Researcher: The target is a gamma-glutamylcyclotransferase family protein from Hypsibius exemplaris, or possibly one domain of it.

Target sequence: MGRHLVFVYGTLKAGEPNHEEFLQPPHDAVFIGKGATVERFPLVIASRYNIPFVLDAVGQGNRVQGEVYEVDDNTLADLDELEEHPEYYERRQTRIELFNPSATVLECGMYFLHGFHEKLLTLPRYDNYSSAGAHGLPYRLRDDRVPDPLHPYSTIDDVKKDIV

Starting minibinder: DEKLRKKIEYRIKRFRRALFEFQDVKSRSGEELKELLIRFVEMVASGSITEEKVDEFRDELRALKKKLRKELKELRKKLEQ

The predicted pose of the binder on its target:
């Protein structure tokens, strides 16, 4: 029924670990285009798994590059679960400028880390994330979804200090 | 149809992950997780499942997982003391 624009900048981008599960069939997602945020935000790489995070600190860092998808209600619900919205990440409507020569600006849902420890603002800030990028912080491929039988929390649980 | 079938298969995959993740939680919520899966499978087997019903089970599972995650955190906290 409903259709939603979402902007993804990290592990959900094409070729990244969560893309196939969440933005391919049976999820209903249509690629719209590549673009960047109109506003600046700090995109950092953190946690033991070298996960990309955009911090909820508008006006700092860079215009964040990524991909816009149009998704249905079911897909949005699964994305919200993956990101534990609203408790862990807040999904917020954000202006995205497509790299299309027509300079199209779209309002898209985008996931921001809020309630983050201030020291994350001291990390290197990027305008684009790739697990194979020159930043030298390799993402842990394929094991980011495998539960540890002795510690059955997800990798998101390792980062989320303020759920209590 | 084929879309519905794939959607059901994905939900079963999510149920299996949840059962594995919370296998050590010996509580009423842990029993509710098993009961929820049984109800889902029974509805699929009877042919009464719809896309709307799959979405309802998705939401119920998410709510139950949030409760189970809290219980597991408390269990771990006690064991670390």
């Amino acid at each position: 029924m409903g259709r939603h624009l979402v902007f993804v900048y990290g592990t959900l981008k094409a070729g990244e670990p969560n893309h196939e599960e969440f933005l391919q069939p049976p999820h209903d997602a249509v690629f719209i285009g590549k673009g960047a945020t109109v506003e600046r935000f700090p995109l950092v790489i953190a946690s033991r798994y070298n996960i990309p995070f955009v911090l909820d600190a508008v006006g700092q860092g860079n215009r964040v590059q990524g991909e816009v998808y149009e998704v249905d209600d079911n897909t949005l619900a699964d994305l919200d679960e993956l990101e534990e919205h609203p408790e862990y990440y807040e999904r917020r409507q954000t202006r995205i400028e497509l790299f299309n020569p027509s300079a199209t600006v779209l309002e898209c849902g985008m996931y921001f880390l809020h309630g983050f420890h201030e020291k994350l603002l001291t990390l290197p800030r990027y305008d684009n994330y790739s697990s194979a990028g020159a930043h030298g912080l390799p993402y842990r491929l394929r094991d980011d979804r495998v539960p540890d039988p002795l510690h059955p929390y997800s990798t998101i649980d390792d980062v989320k200090k303020d759920i209590v | 149809d084929e879309k519905l079938r794939k959607k059901i298969e994905y939900r079963i995959k999510r149920f299996r992950r949840a059962l594995f993740e919370f296998q050590d939680v010996k509580s009423r919520s842990g029993e509710e997780l098993k009961e929820l899966l049984i109800r889902f499978v029974e509805m699929v087997a009877s042919g009464s499942i719809t896309e709307e019903k799959v979405d309802e089970f998705r939401d119920e599972l998410r709510a139950l997982k949030k409760k189970l995650r809290k219980e597991l955190k408390e269990l771990r906290k006690k064991l670390e003391q």

Where do they meet?

Modeller: On a largely acidic surface. From the binder's first helix, Arg11 forms a salt bridge with target Asp78, Arg14 with Asp78 and Glu81, and Arg17 with Glu21. Binder Tyr10 hydrogen-bonds to that glutamate and rests against the target's loop residues Pro26 and His27. From the binder's third helix, Arg58, Arg62, Lys65 and Lys66 reach a target stretch running from Asn74 to Glu87. These structures, and every verdict on binding, come from computation rather than measurement.

Researcher: What does Y10F/F20V/R58Y do in the first round?

Modeller: It is predicted to bind much more weakly. Lacking a hydroxyl, binder Phe10 loses the hydrogen bond to target Glu21, while Tyr58 leaves target Asn74 for Glu81. The binder shifts, and its Arg14 parts from target Asp78 and Glu81. Lost charge pairing may be the cost. Binder position 20 has no stable contact either way.

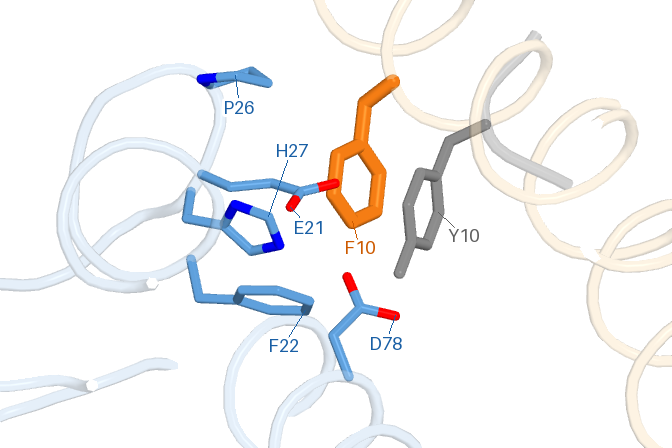
Y10F near target Glu21, Phe22 and His27, with the old side chain gray, the new one orange and target residues blue. In every panel, a dashed line is a polar contact in that particular model; only those that persist from model to model count as bonds in the text.

Researcher: And R11K/R14A/K65R?

Modeller: Predicted binding is far weaker. Binder Lys11 and Ala14 give up the arginines' salt bridges to the target's Asp78 and Glu81 patch, and Arg65 merely rests against Glu81. The binder adopts a different pose, which suggests that those bridges help to position it.

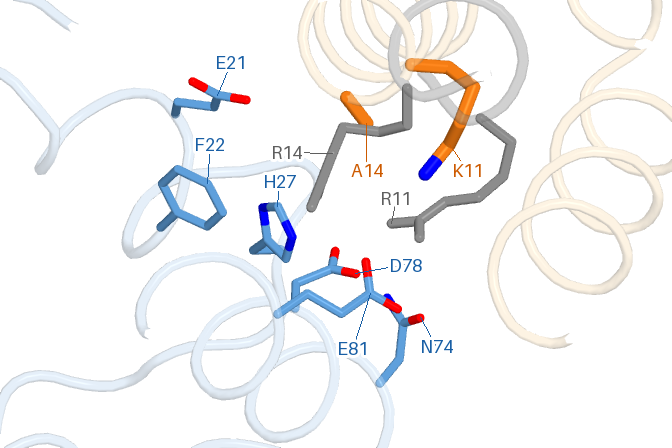
R14A and R11K near target Asp78 and Glu81.

Researcher: How does R14K/R17Y/F20Q compare?

Modeller: This variant is also expected to bind much more weakly. It has no reliable placement, so its contacts are unknown. The substitutions remove first-helix arginines that paired with target Glu21, Asp78 and Glu81. Lysine keeps the charge but lacks arginine's broad hydrogen-bonding head, which might matter at binder position 14.

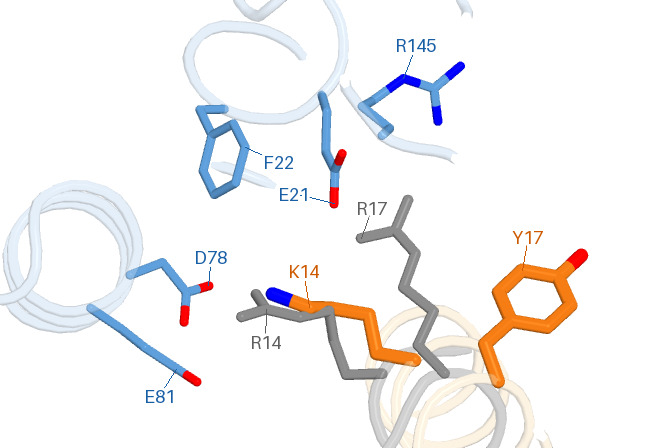
R14K and R17Y laid onto the earlier design's pose, near target Glu21, Asp78 and Glu81.

Researcher: What about K6Y/D24W/R76F?

Modeller: The prediction is much weaker binding. The new rings all find partners: binder Tyr6 at target Pro26 and His27, Trp24 at target Pro149, and Phe76 at Pro149 and Pro152. But the binder moves, and its Tyr10 loses the hydrogen bond to target Glu21 and its packing on the Pro26 loop. The added contacts may come at the expense of existing ones.

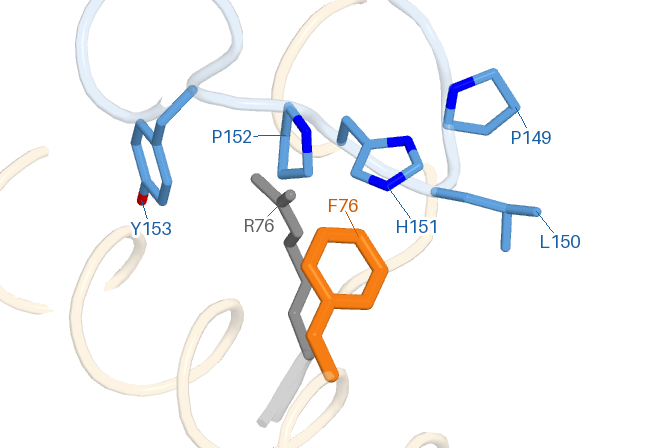
R76F near target Pro149 and Pro152.

Researcher: Next is D24E/K65S/R69L.

Modeller: It is predicted to bind far more weakly, and no dependable pose emerges. Of these binder residues, only Lys65 had a stable contact, a salt bridge to target Glu81 that short, neutral serine cannot make. Leucine at 69 removes further positive charge, plausibly unhelpful beside an acidic surface.

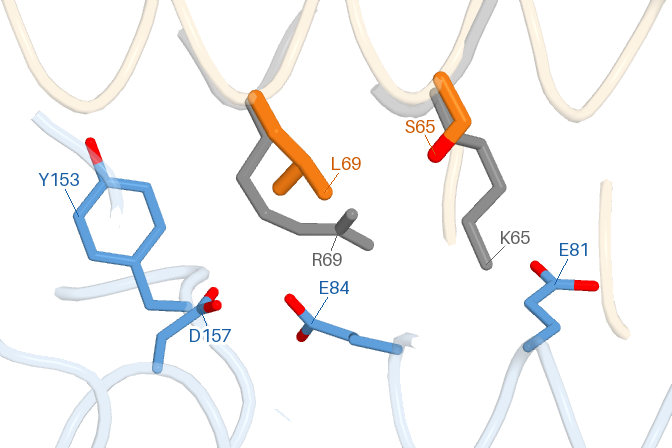
K65S and R69L laid onto the earlier design's pose, near target Glu81 and Glu84.

Researcher: What happens with F20I/R58N/R62H?

Modeller: Modelled binding becomes much weaker. In a shifted pose, binder Asn58 hydrogen-bonds to target Asn74 and Asp78, and His62 to Asp78 and Glu81, while Ile20 has no regular partner. Binder Arg62 had reached the target backbone at Asp80 and His85. The shorter, largely neutral replacements probably cannot match the arginines' reach and charge.

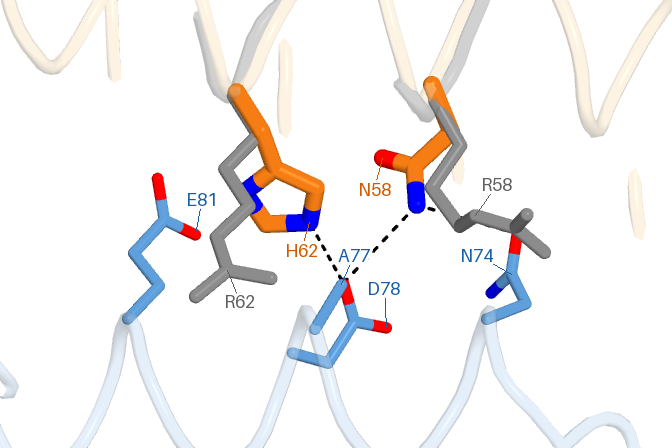
R62H and R58N near target Asn74, Asp78 and Glu81, with the old binder laid onto the new pose.

Researcher: And R14Q/R58E/K66D?

Modeller: Much weaker binding is predicted, with the binder's position left uncertain. Glutamine cannot reproduce binder Arg14's salt bridges. The other substitutions reverse charges, including that of binder Lys66, which paired with target Glu87. Repulsion from the acidic site is a reasonable inference.

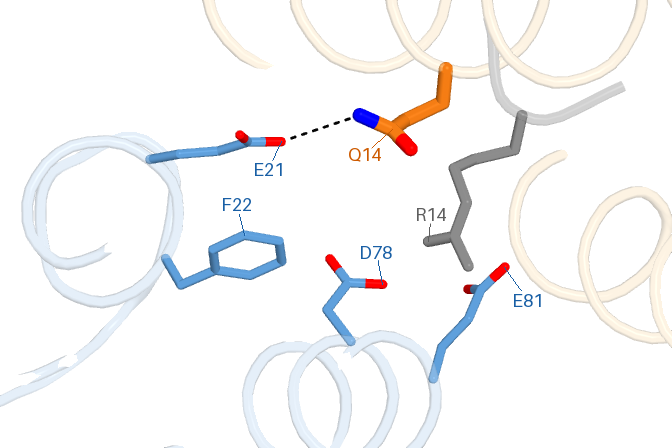
R14Q near target Asp78 and Glu81.

Researcher: What comes of F20I/E21A/K73E?

Modeller: That one is expected to bind far more weakly, without a trustworthy pose. None of these binder residues, including its own Glu21, had a lasting target contact, so the contacts do not explain it.

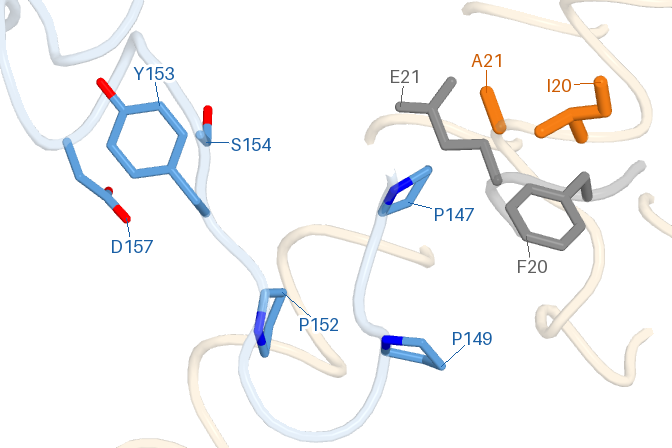
E21A and F20I on the binder, near target Pro147, Pro149 and Tyr153.

Researcher: How about Y10F/E21R/D55E?

Modeller: It is predicted to bind more weakly. Binder Arg21 gains a salt bridge to target Glu84, and the longer Glu55 hydrogen-bonds to target Asn74. Against that, binder Phe10 lacks the hydrogen bond to target Glu21. As the pose shifts, binder Arg14 leaves target Asp78 and Arg62 leaves the target's Asp80 backbone. The gains apparently do not cover the losses.

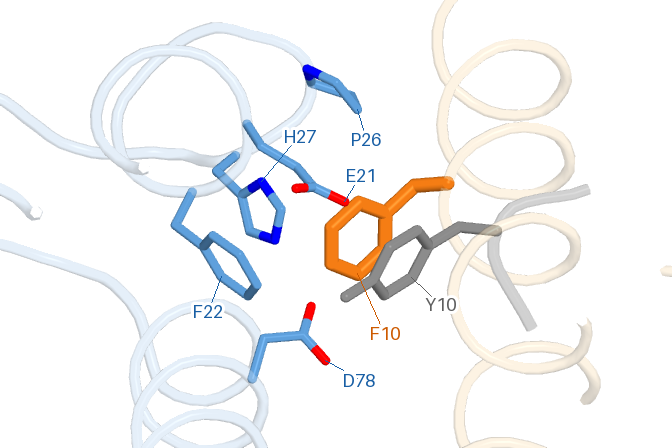
Y10F near target Glu21, Phe22, His27 and Asp78.

Researcher: And R11H/F20V/R58Y?

Modeller: The modelled complex binds far more weakly and has no credible pose. Binder Arg11 had paired with target Asp78, and Arg58 had hydrogen-bonded to target Asn74. Mostly neutral rings may be poor stand-ins for flexible cations here, though their separate effects are unknown.

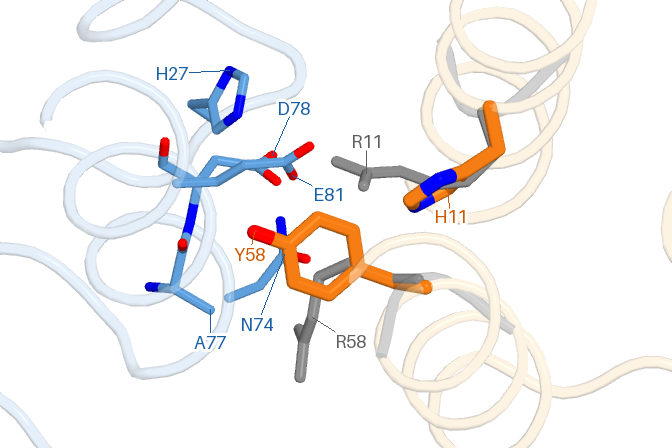
R58Y and R11H laid onto the earlier design's pose, near target Asn74, Ala77 and Asp78.

Researcher: What does K6Q/Y10F/K66R give?

Modeller: Much weaker predicted binding. Binder Gln6 lies against target Pro26, and Arg66 preserves the salt bridge to target Glu87. Binder Phe10 again settles against target Phe22, and the pose shifts, breaking the links from binder Arg14 to target Asp78 and from Arg62 to the target's Asp80 backbone. Binder Arg11 gains target Glu81, however, so the size of the drop is hard to explain.

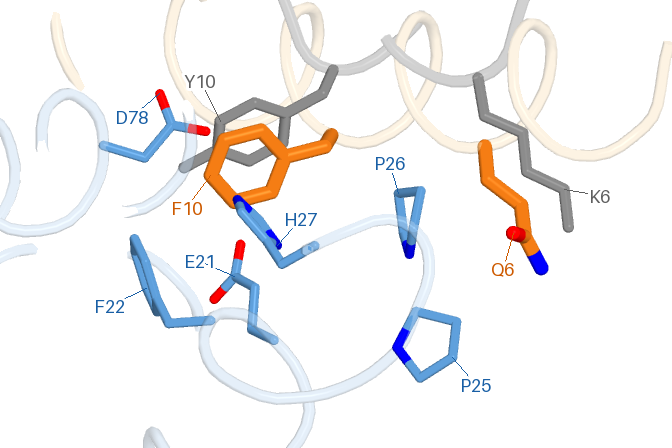
Y10F and K6Q near target Phe22, Pro26 and His27.

Researcher: Then F20L/D55Q/L72G?

Modeller: This is predicted to bind much more weakly, and cannot be placed with confidence. Binder Asp55 only grazed target Asn74, and the other positions had no stable contact. Glycine might destabilize the binder's third helix, but that is conjecture.

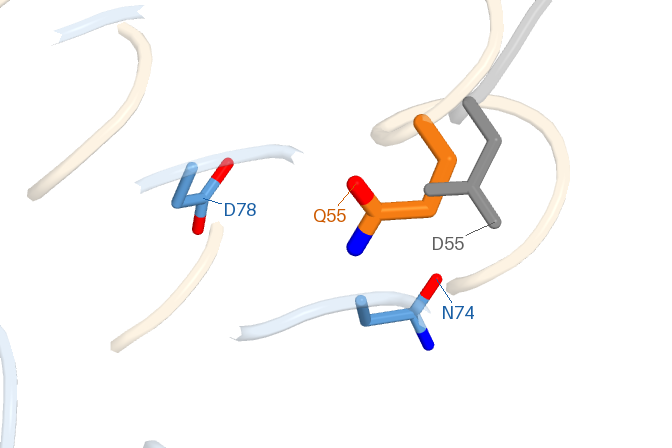
D55Q near target Asn74 and Asp78.

Researcher: How does Y10H/R58H/K73Q fare?

Modeller: Expected binding is far weaker, and the pose is unresolved. Histidine offers less hydrophobic surface than binder Tyr10 laid against target Pro26 and His27, and less reach than binder Arg58 had toward target Asn74. Either could contribute.

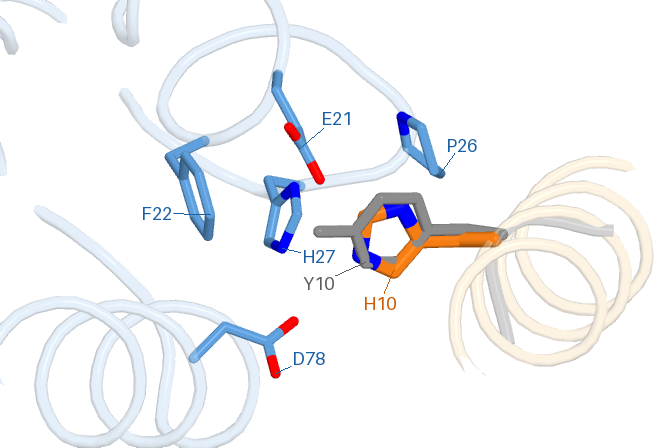
Y10H laid onto the earlier design's pose, near target Glu21, Pro26 and His27.

Researcher: And R17H/R58W/K73W?

Modeller: It is predicted to bind much more weakly, again without a reliable pose. The binder loses Arg17, the partner of target Glu21, and Arg58, the partner of target Asn74. Trading this much positive charge for rings may suit the site poorly. The starting design is still the running best.

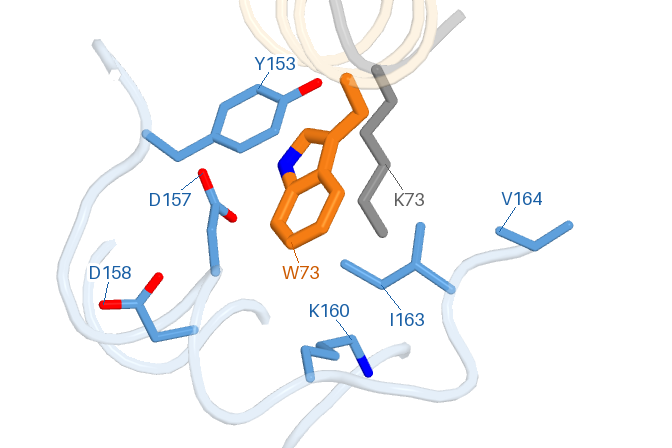
K73W laid onto the earlier design's pose, near target Tyr153, Ile163 and Val164.

Researcher: What about K7F/Y10F/K73I?

Modeller: This variant is predicted to bind more tightly and becomes the running best. Binder Lys7 only brushed the target, whereas Phe7 lies against target Pro26 and His27. Binder Phe10 packs against target Glu21, Phe22, His27 and Asp78, and Ile73 finds a hydrophobic partner in target Ile163.

The earlier Y10F variants had the same Phe10 contacts, and they too lost the links from binder Arg14 to target Asp78 and from Arg62 to the target's Asp80 backbone. That points toward Phe7, Ile73 or both as the difference. Phe7 may cover the proline that the ring at position 10 leaves behind.

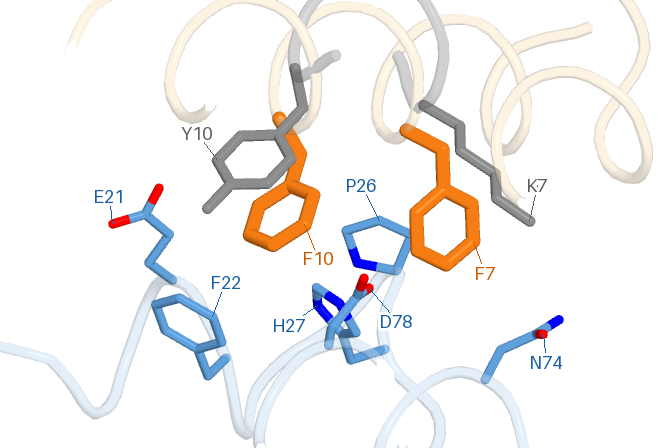
Y10F and K7F near target Phe22, Pro26 and His27.

Researcher: With those carried forward, what does R17Y/F20N/D55H do?

Modeller: Predicted binding is tighter than for the running best, so these substitutions are kept too. Binder Tyr17 gives up arginine's salt bridge to target Glu21, instead packing against target Arg142 and Asp143 and hydrogen-bonding to the aspartate. Binder Lys13 and Arg14 now pair with target Glu21, although Arg14 leaves target Glu81. Binder His55 keeps the hydrogen bond to target Asn74 that Asp55 had acquired and adds packing, while Asn20 drops phenylalanine's contact with target Pro147.

No substitution can take sole credit. R17Y also appeared in a variant predicted to bind much more weakly, alongside R14K, so its value may depend on its neighbours.

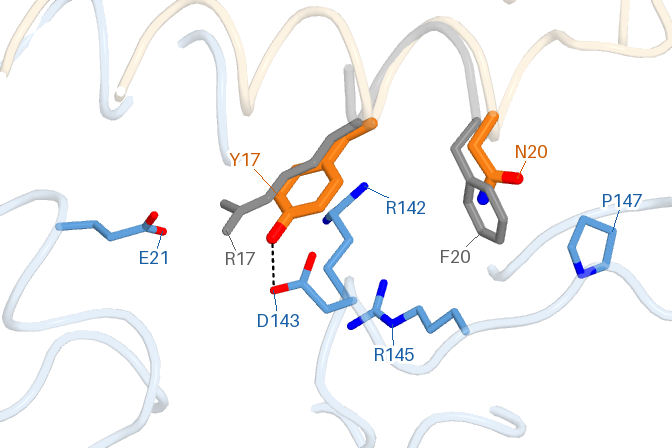
R17Y and F20N near target Glu21, Arg142, Asp143 and Pro147.

Researcher: And N20Y/K70V/K77R on that design?

Modeller: It is predicted to bind about as tightly, so the running best stays. Binder Tyr20 restores contact with target Pro147, Val70 has no regular partner, and Arg77 rests on target Val164 as lysine did. A ring at binder position 20 seems to add little here.

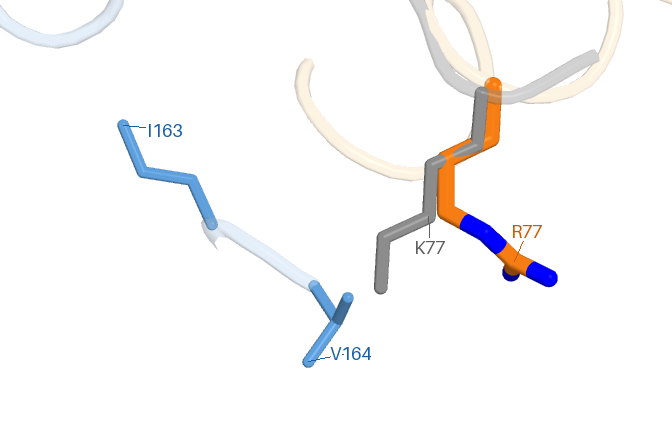
K77R near target Ile163 and Val164.

Researcher: What happens with K3S/F10I/L72T?

Modeller: The variant is expected to bind more weakly than the running best. Binder Ile10 touches only target Glu21, losing the ring's contacts with Phe22, His27 and Asp78. Binder Thr72 loses leucine's packing against target Tyr153, while Ser3, like the lysine before it, scarcely reaches target Pro26. Binder Arg14 also leaves target Glu21 and sits near the like-charged target Arg142. The smaller side chains probably fill their places less well.

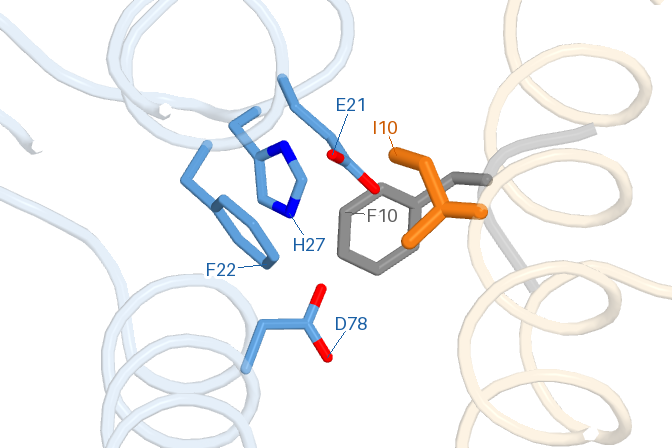
F10I near target Glu21, Phe22, His27 and Asp78.

Researcher: Which design is best overall?

Modeller: The one combining K7F/Y10F/K73I with R17Y/F20N/D55H. It has a confidently modelled interface and is predicted to bind much more tightly than the start.

Its sequence is: DEKLRKFIEFRIKRFRYALNEFQDVKSRSGEELKELLIRFVEMVASGSITEEKVHEFRDELRALKKKLRKELIELRKKLEQ

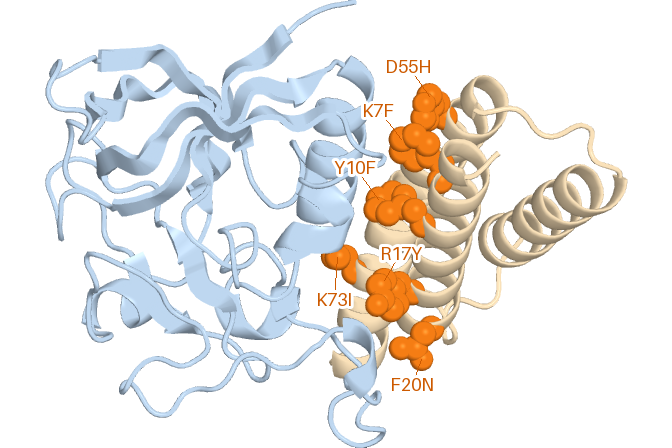
The final complex, with the target pale blue, the binder pale orange and side chains that differ from the start as orange spheres.

Researcher: So what does this target want from a binder?

Modeller: The predictions favor aromatic packing supported by long, positive side chains. On the binder's first helix, that means phenylalanines at 7 and 10 against the target's Phe22, Pro26 and His27 patch, and tyrosine at 17 beside target Arg142 and Asp143. Binder Arg11, Lys13, Arg14 and Arg16 meet the target acids Glu21, Asp78, Glu81 and Asp143.

On the binder's third helix, they favor His55 and Arg58 at target Asn74, and Arg62 at the target's His85 backbone. Binder Lys65, Lys66, Arg69 and Arg76 pair with target Glu81, Glu87, Glu84 and Asp157 respectively, and binder Leu72 packs against target Tyr153. Binder Ile73 is retained, but its contact with target Ile163 is not a steady feature of the final model.

The predictions argue against replacing binder arginines 11, 14, 58 and 62, reversing charges that face the acids, shrinking the side chains at 10 and 72, or adding rings that displace existing contacts. Since the substitutions always come in groups, they favor these combinations more firmly than any single residue.